The target was a beta-lactamase inhibitor (BLIP) from Gallaecimonas, or possibly one domain of that protein. The site lay mostly across a set of beta strands, where hydrophobic side chains sat among small polar ones, with loops and part of a helix at the margins.

The target sequence was: MKRWILPFALMAALAGCSKVTLENYDKLSVGMKKADVEALLGKADSCGDAVLKAQSCQWKSGDKTITVQFLGDTVAVYSRAGF

The binder was an antibody Fv, which started as: VH: EVKLEESGGGLVQPGGSMKLSCAASGFTFSEFFMDWVRQSPEKGLEWVAEIDTKSENYAIHYAESVKGRFTVSRDDSKSSVYLQMNSLRAEDTGIYYCSGAIFAYWGQGTLVTVSA VL: QVVLTQSPGIMSASPGEKVTITCSASSSVYRIYWFQQKPGTSPKLWIYSTSYLVSGVPARFRGSGSGTSYSLTISRMEAEDAATYYCQQIGEDSVTFGGGTKLEIK

Structure prediction before any mutation:
Amino acid sequence: MKRWILPFALMAALAGCSKVTLENYDKLSVGMKKADVEALLGKADSCGDAVLKAQSCQWKSGDKTITVQFLGDTVAVYSRAGF
Amino acid sequence: EVKLEESGGGLVQPGGSMKLSCAASGFTFSEFFMDWVRQSPEKGLEWVAEIDTKSENYAIHYAESVKGRFTVSRDDSKSSVYLQMNSLRAEDTGIYYCSGAIFAYWGQGTLVTVSA
Amino acid sequence: QVVLTQSPGIMSASPGEKVTITCSASSSVYRIYWFQQKPGTSPKLWIYSTSYLVSGVPARFRGSGSGTSYSLTISRMEAEDAATYYCQQIGEDSVTFGGGTKLEIK
């Protein structure tokens, strides 16, 4: 009975939920707005303190990390690790 | 591609004046504060001036060593930042860089030589 | 005004050696930026917000620290890492750089 409750489509949907991808990273640009970054990558997993309008935020999936430094709501620097 | 290009450097006598320009492209210039940084063998990298965005009322800050002698300005319609330098001294000699996007981008620099 | 003191001023390292460059602040700062400069070129942002590597910076680089004490570490020196490294802080009304550390390959 329980061996039949795990359809293949459910497992594929879970695997496809991460937005921390090289394709999405390549869509980032300097000057992009924070709202557009969140539309692309989802809500940040963590953000540091906003000091003097500068704040760095991270998106993580496993060992993959995308980091963005904002000035106010505007992307200034971004980088990736673990891809 | 982001580019910053400084111009206007050269030889000038002590007490003279000079105006530097920096033209920017490849990023949303008007959204970032812009800075001037100079470099010499004696002092290394030395921050000179900063001008903020329109939303910050173009707030300006200077290093103490240049206050009253230098004026920074920007023209967002031309994606350009400027440095007016007056009452120049030998200690102002160096390579002058403009920098943007929280110092992520730098131009190649323009040489200013203040010598009798 | 925050003064940044880098140590050492000059150092040499053999290939494969661990390198540590320090940046001391005269008062507490929130974060440090690191720049690499090779002769005849402009400074390049290398590490931002204390610990994040700029794209293309080798994973052997690490930035760390808090308060008044910060460091740049290279886990295994390579010839291409020979350069001058500057630390920087950004304050409310001023920006300051450290005096630089010239790193040479033996």

Heavy-chain residues carry the prefix H:, light-chain residues L:, and target residues none. Numbering runs sequentially along each chain and follows no antibody scheme. All structures and binding changes came from computational prediction, with nothing measured in the lab. Each mutant was made from the running best, initially the starting design, and compared with it.

The first mutant was H:E56A, in CDR-H2. The glutamate had lain against K53, in a target loop, and formed a salt bridge with it. The swap was predicted to diminish binding sharply. No reliable pose emerged, so the new contacts could not be read. Alanine has neither the charge nor the length of glutamate, and losing the pairing with K53 was the likely cost.

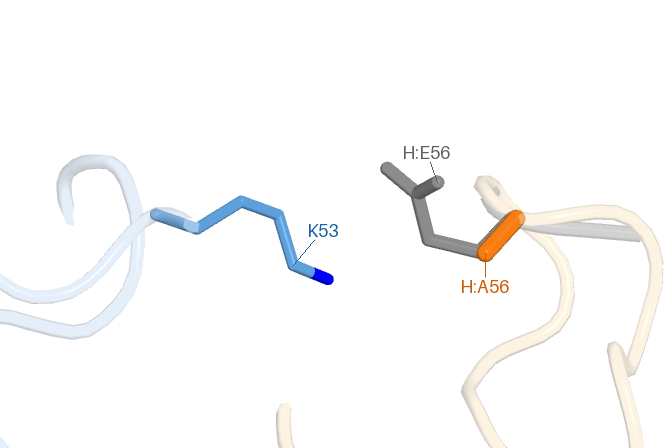
H:E56A laid onto the earlier design's pose beside K53, with the old side chain gray, the new one orange and the target blue, as in all the close-ups. Only one of the repeated predictions is pictured each time, with dashes for its possible hydrogen bonds; some don't hold up in repeat predictions, and the text doesn't count them.

Next came L:Y52Q, in CDR-L2, where the tyrosine had rested across the strand residues S56, Q58 and T67. The predicted effect was strongly negative. Glutamine kept the contact with T67 and hydrogen-bonded to Q58, but lost S56. Nearby, L:S55 gave up its hydrogen bond to Y25 and settled against S79. A broad, rigid ring probably covered this surface better than a flexible amide, even though the surface was polar.

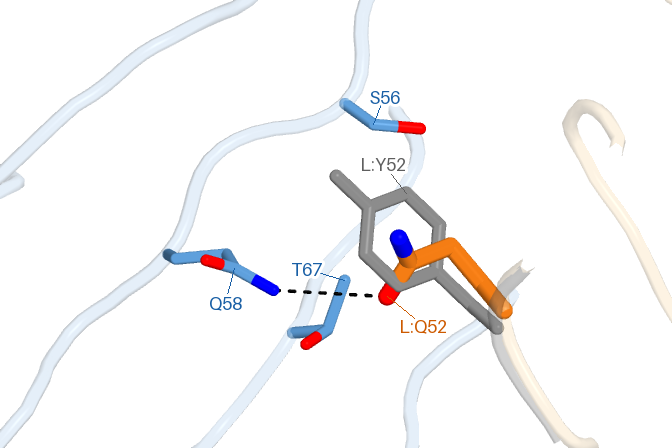
L:Y52Q with target residues S56, Q58 and T67.

H:E56D shortened the glutamate that paired with K53 by one methylene while keeping its charge. Predicted binding fell steeply, and again the complex could not be modelled with confidence. Taken with the alanine mutant, this suggested that the position needed reach as well as charge, although without a pose that remained an inference.

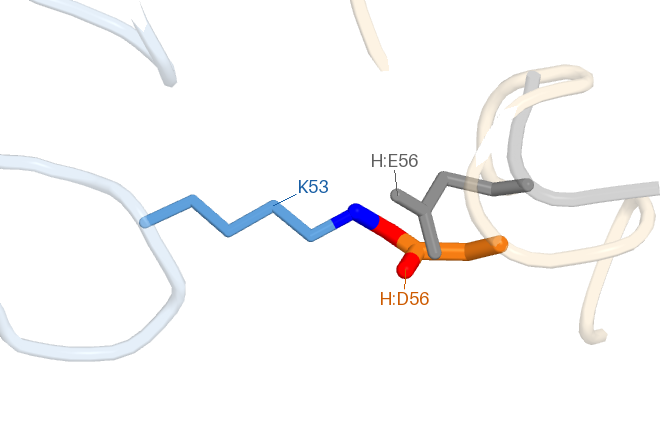
H:E56D with target residue K53.

In CDR-H1, H:E31K reversed the charge of a residue that had formed a salt bridge with K33 and leaned on T74. The swap was predicted to boost binding, and this mutant became the running best. Lysine kept the T74 contact but now lay close to the like charge of K33, while H:T28 lost touch with G31. These contacts did not explain the gain. They did suggest that the original salt bridge was dispensable, as exposed ion pairs often are when water competes for both partners.

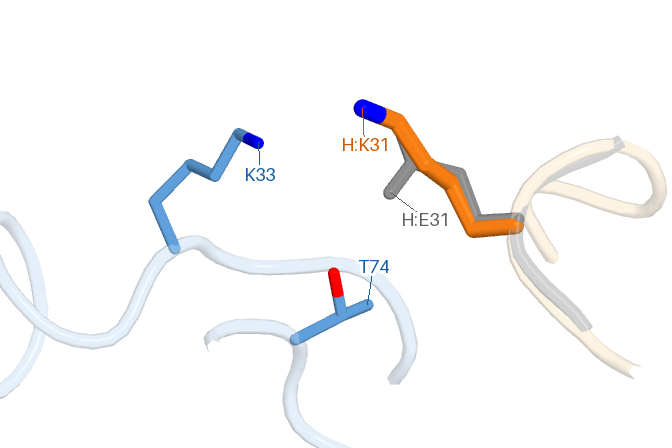
H:E31K with target residues K33 and T74.

With H:K31 carried forward, H:A101N placed an amide in CDR-H3, where the alanine had touched A76. The predicted effect was negative. Asparagine still met A76 and added a hydrogen bond to its backbone. The neighborhood was largely hydrophobic, however, and one plausible reading was that the bond did not repay the cost of stripping water from the amide.

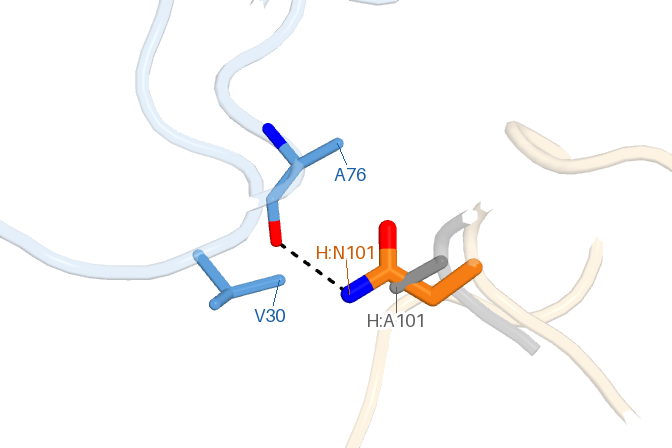
H:A101N with target residues V30 and A76.

One position along, H:I102V trimmed an isoleucine that had nestled against Q69, L71 and A76. This was predicted to diminish binding. Valine still reached L71 and A76 but fell short of Q69. The two side chains differ by just one carbon, so the isoleucine had probably been filling the available space closely.

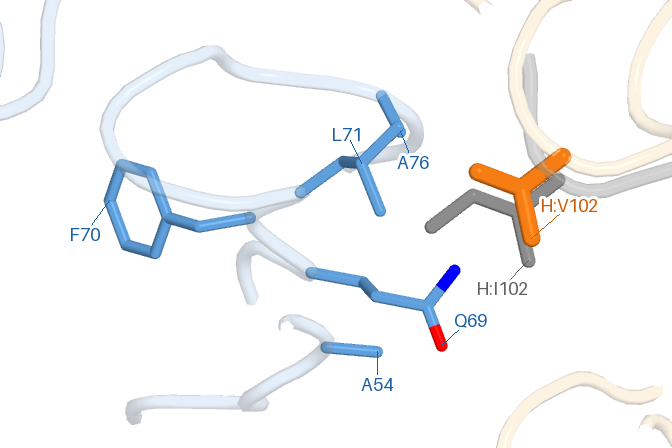
H:I102V with target residues A54, Q69, F70, L71 and A76.

H:A101W replaced the alanine beside A76 with the largest side chain of all. The predicted effect was large and negative. Tryptophan met V30 but no longer touched A76, and its neighbors lost contacts too: H:K31 with T74, H:F32 with V75, and H:Y105 with V30. The indole was apparently too bulky for the space and pushed the surrounding residues out of position.

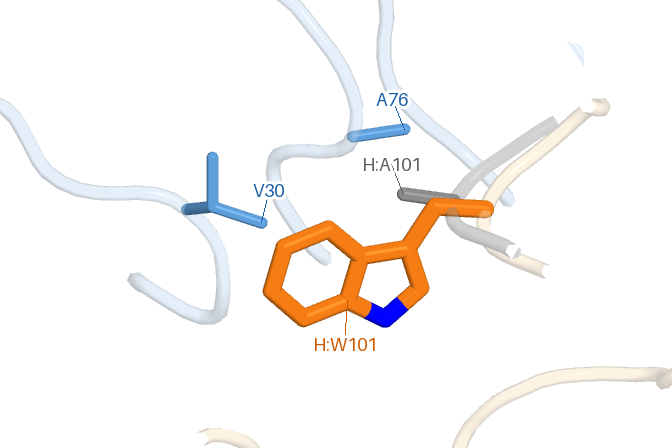
H:A101W with target residues V30 and A76.

Back in CDR-H1, H:F32L exchanged an aromatic ring for an aliphatic branch. The phenylalanine had spanned V30, G31, L71, T74, V75 and A76. The swap was predicted to diminish binding greatly. Leucine held on to only L71 and T74. Being hydrophobic was evidently not enough here, and the ring's length and flat face probably let it link the V30 loop to the strands.

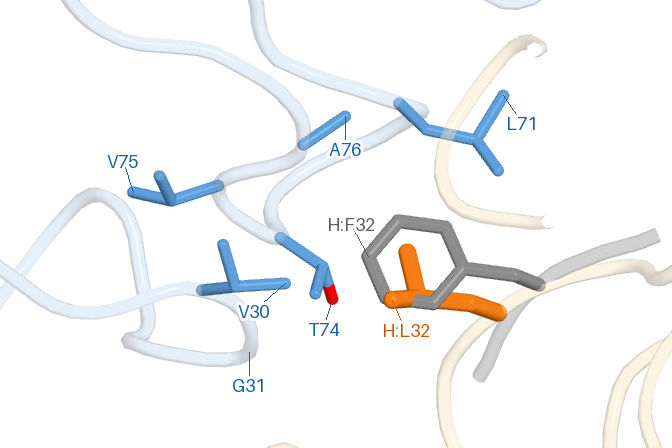
H:F32L with target residues V30, G31, L71, T74, V75 and A76.

H:A101V added two methyl groups to the alanine that touched A76. Its predicted effect was positive, and the mutant took over as the running best. Valine kept A76 and also reached V30, although H:F32 lost V75 and H:Y105 lost V30. It seemed to fill a small hydrophobic gap that alanine had left open, without the polarity of asparagine or the bulk of tryptophan.

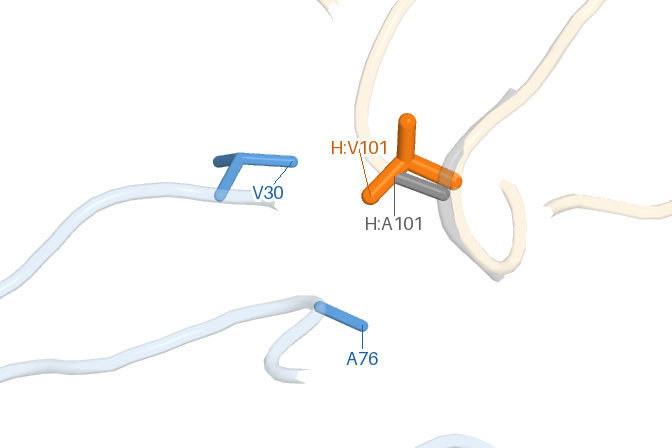
H:A101V with target residues V30 and A76.

On the design now carrying H:E31K + H:A101V, the next swap was H:V101Y, replacing the valine that lay between V30 and A76. A large drop in binding was predicted. Tyrosine touched V30 but lost A76, while H:F32 came away from V30 and G31, and H:K31 from T74. The pattern resembled that of tryptophan, again suggesting that a large ring here disturbed the seating of CDR-H1.

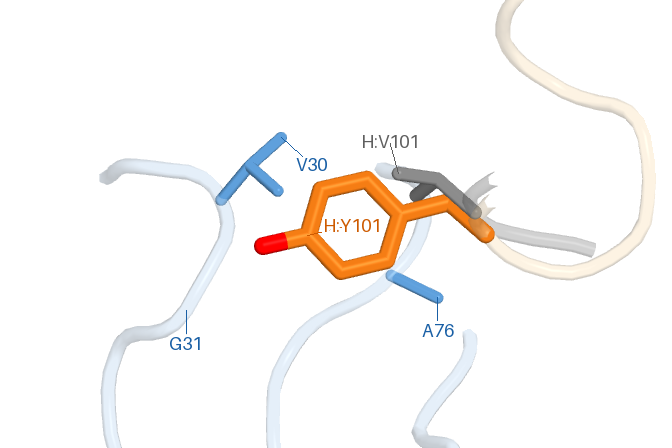
H:V101Y with target residues V30, G31 and A76.

In CDR-L3, L:I90T put a polar side chain in place of an isoleucine that had only grazed L52. Predicted binding was essentially unchanged, and the running best kept its isoleucine. Threonine brushed L52 just as lightly. With so little contact, the polarity of this position probably mattered little.

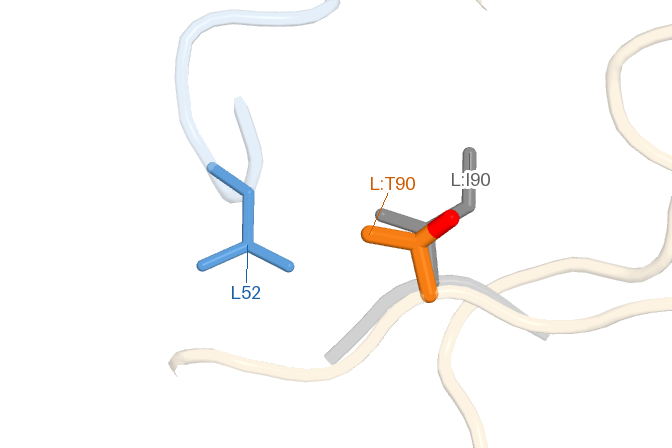
L:I90T with target residue L52.

L:Y48T altered a framework residue just before CDR-L2. The tyrosine had lain against T67, Q69, V77 and S79, with hydrogen bonds to S79 and to the backbone of T67. The swap was predicted to diminish binding severely, and it yielded no trustworthy pose. Threonine also has a hydroxyl, but holds it close to the main chain, so it presumably could neither reach the same partners nor cover the same surface.

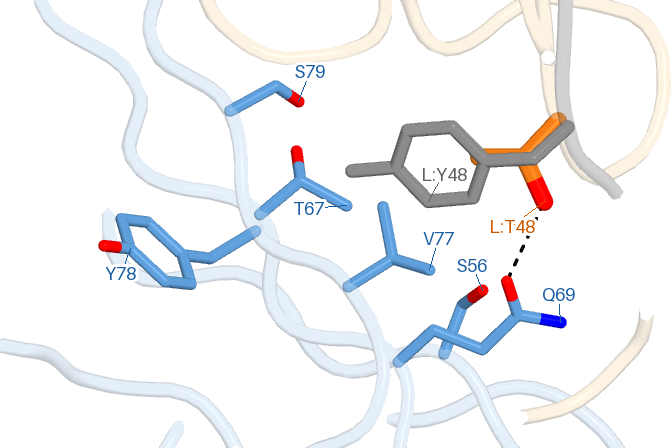
L:Y48T with target residues S56, T67, Q69, V77, Y78 and S79.

L:Y48L replaced the same tyrosine, with its packing and its bonds to T67 and S79, by a purely hydrophobic residue. The predicted effect was heavily negative. Leucine retained Q69 and V77 but lost T67 and S79 altogether. L:S55 gained hydrogen bonds to Y25 and the backbone of R80, while H:K31 lost T74 and H:F32 lost G31. Those changes in the other chain hinted that the whole Fv had shifted without the tyrosine to hold it.

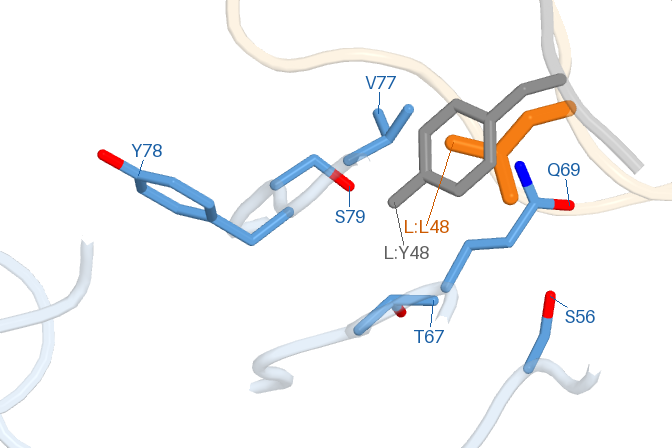
L:Y48L with target residues S56, T67, Q69, V77, Y78 and S79.

L:Y48I put a beta-branched hydrophobic residue where the tyrosine had stretched from Q69 and V77 to T67 and S79. It too was predicted to diminish binding by a wide margin. Isoleucine touched only Q69 and V77. New hydrogen bonds from L:S49 to S56 and Q69, and a contact between L:S55 and S79, did not make up the loss. Together, the swaps here suggested that the position needed tyrosine's combination of a broad ring and a distant hydroxyl.

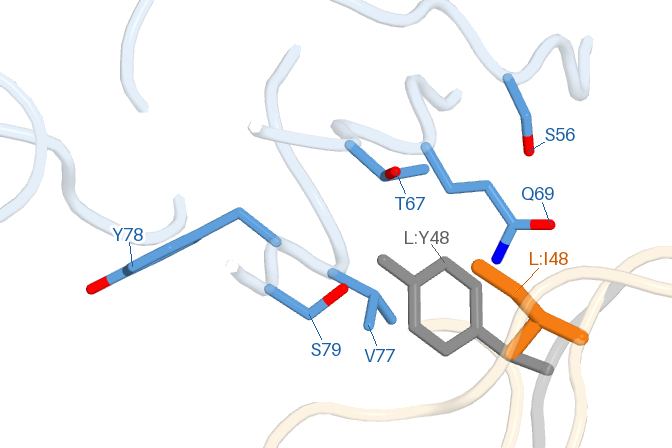
L:Y48I with target residues S56, T67, Q69, V77, Y78 and S79.

L:Y52D introduced a short acid in place of the CDR-L2 ring that covered S56, Q58 and T67. The predicted effect was negative. Aspartate kept only T67. As with glutamine, the likely cause was reduced coverage of the strands, though the contacts did not show why glutamine had brought the larger setback.

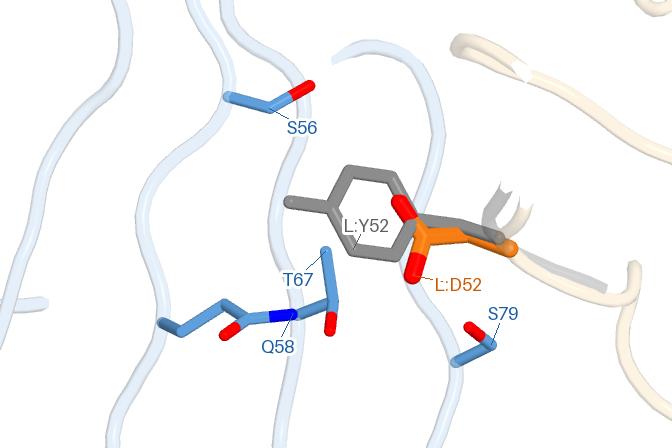
L:Y52D with target residues S56, Q58, T67 and S79.

H:F33Y added a hydroxyl to a CDR-H1 phenylalanine that had rested on L71. The swap was predicted to boost binding, making this mutant the running best. Tyrosine kept the L71 contact and showed no new hydrogen bond to the target. The hydroxyl may have suited a ring edge exposed to water, but the contacts left the gain unexplained.

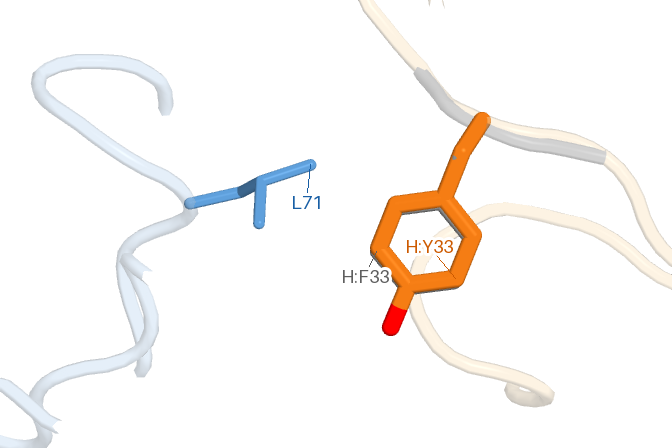
H:F33Y with target residue L71.

The best design overall therefore carried H:E31K + H:F33Y + H:A101V. Its predicted binding was far stronger than that of the start, and its interface was modelled with confidence. In that model H:K31 also hydrogen-bonded to the backbone of G31, a contact not seen when the swap was first made.

The final sequence was: VH: EVKLEESGGGLVQPGGSMKLSCAASGFTFSKFYMDWVRQSPEKGLEWVAEIDTKSENYAIHYAESVKGRFTVSRDDSKSSVYLQMNSLRAEDTGIYYCSGVIFAYWGQGTLVTVSA VL: QVVLTQSPGIMSASPGEKVTITCSASSSVYRIYWFQQKPGTSPKLWIYSTSYLVSGVPARFRGSGSGTSYSLTISRMEAEDAATYYCQQIGEDSVTFGGGTKLEIK

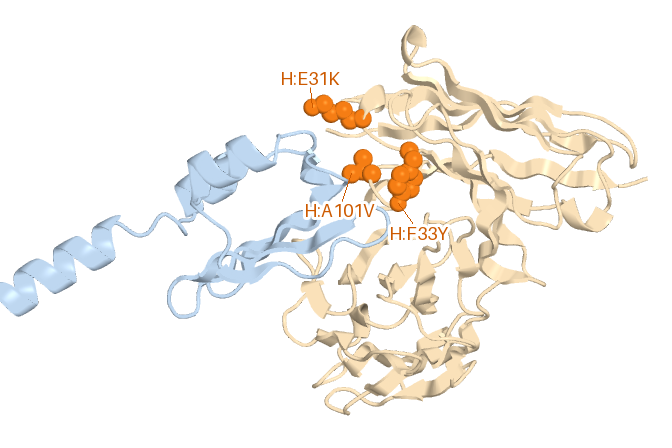
The whole final complex, with the target pale blue, the binder pale orange and the side chains that differ from the start as orange spheres.

What the predictions favored against this target was, first, a close fit to the largely hydrophobic patch around V30, L71 and A76. That meant phenylalanine at H:32, compact valine at H:101 and isoleucine at H:102, with tyrosine preferred at H:33. On the more polar stretch of the strands they favored tyrosines, one at L:48 to pack and hydrogen-bond around T67, Q69, V77 and S79, and one at L:52 to cover S56, Q58 and T67. K53 called for the full length of glutamate at H:56, whereas K33 needed no acidic partner and lysine was preferred at H:31. L:90 tolerated either isoleucine or threonine.

The predictions argued against large rings or asparagine at H:101, against shrinking H:32, H:56 or H:102, and against trading the tyrosine at L:48 or L:52 for a smaller residue, even when a new hydrogen bond appeared in return.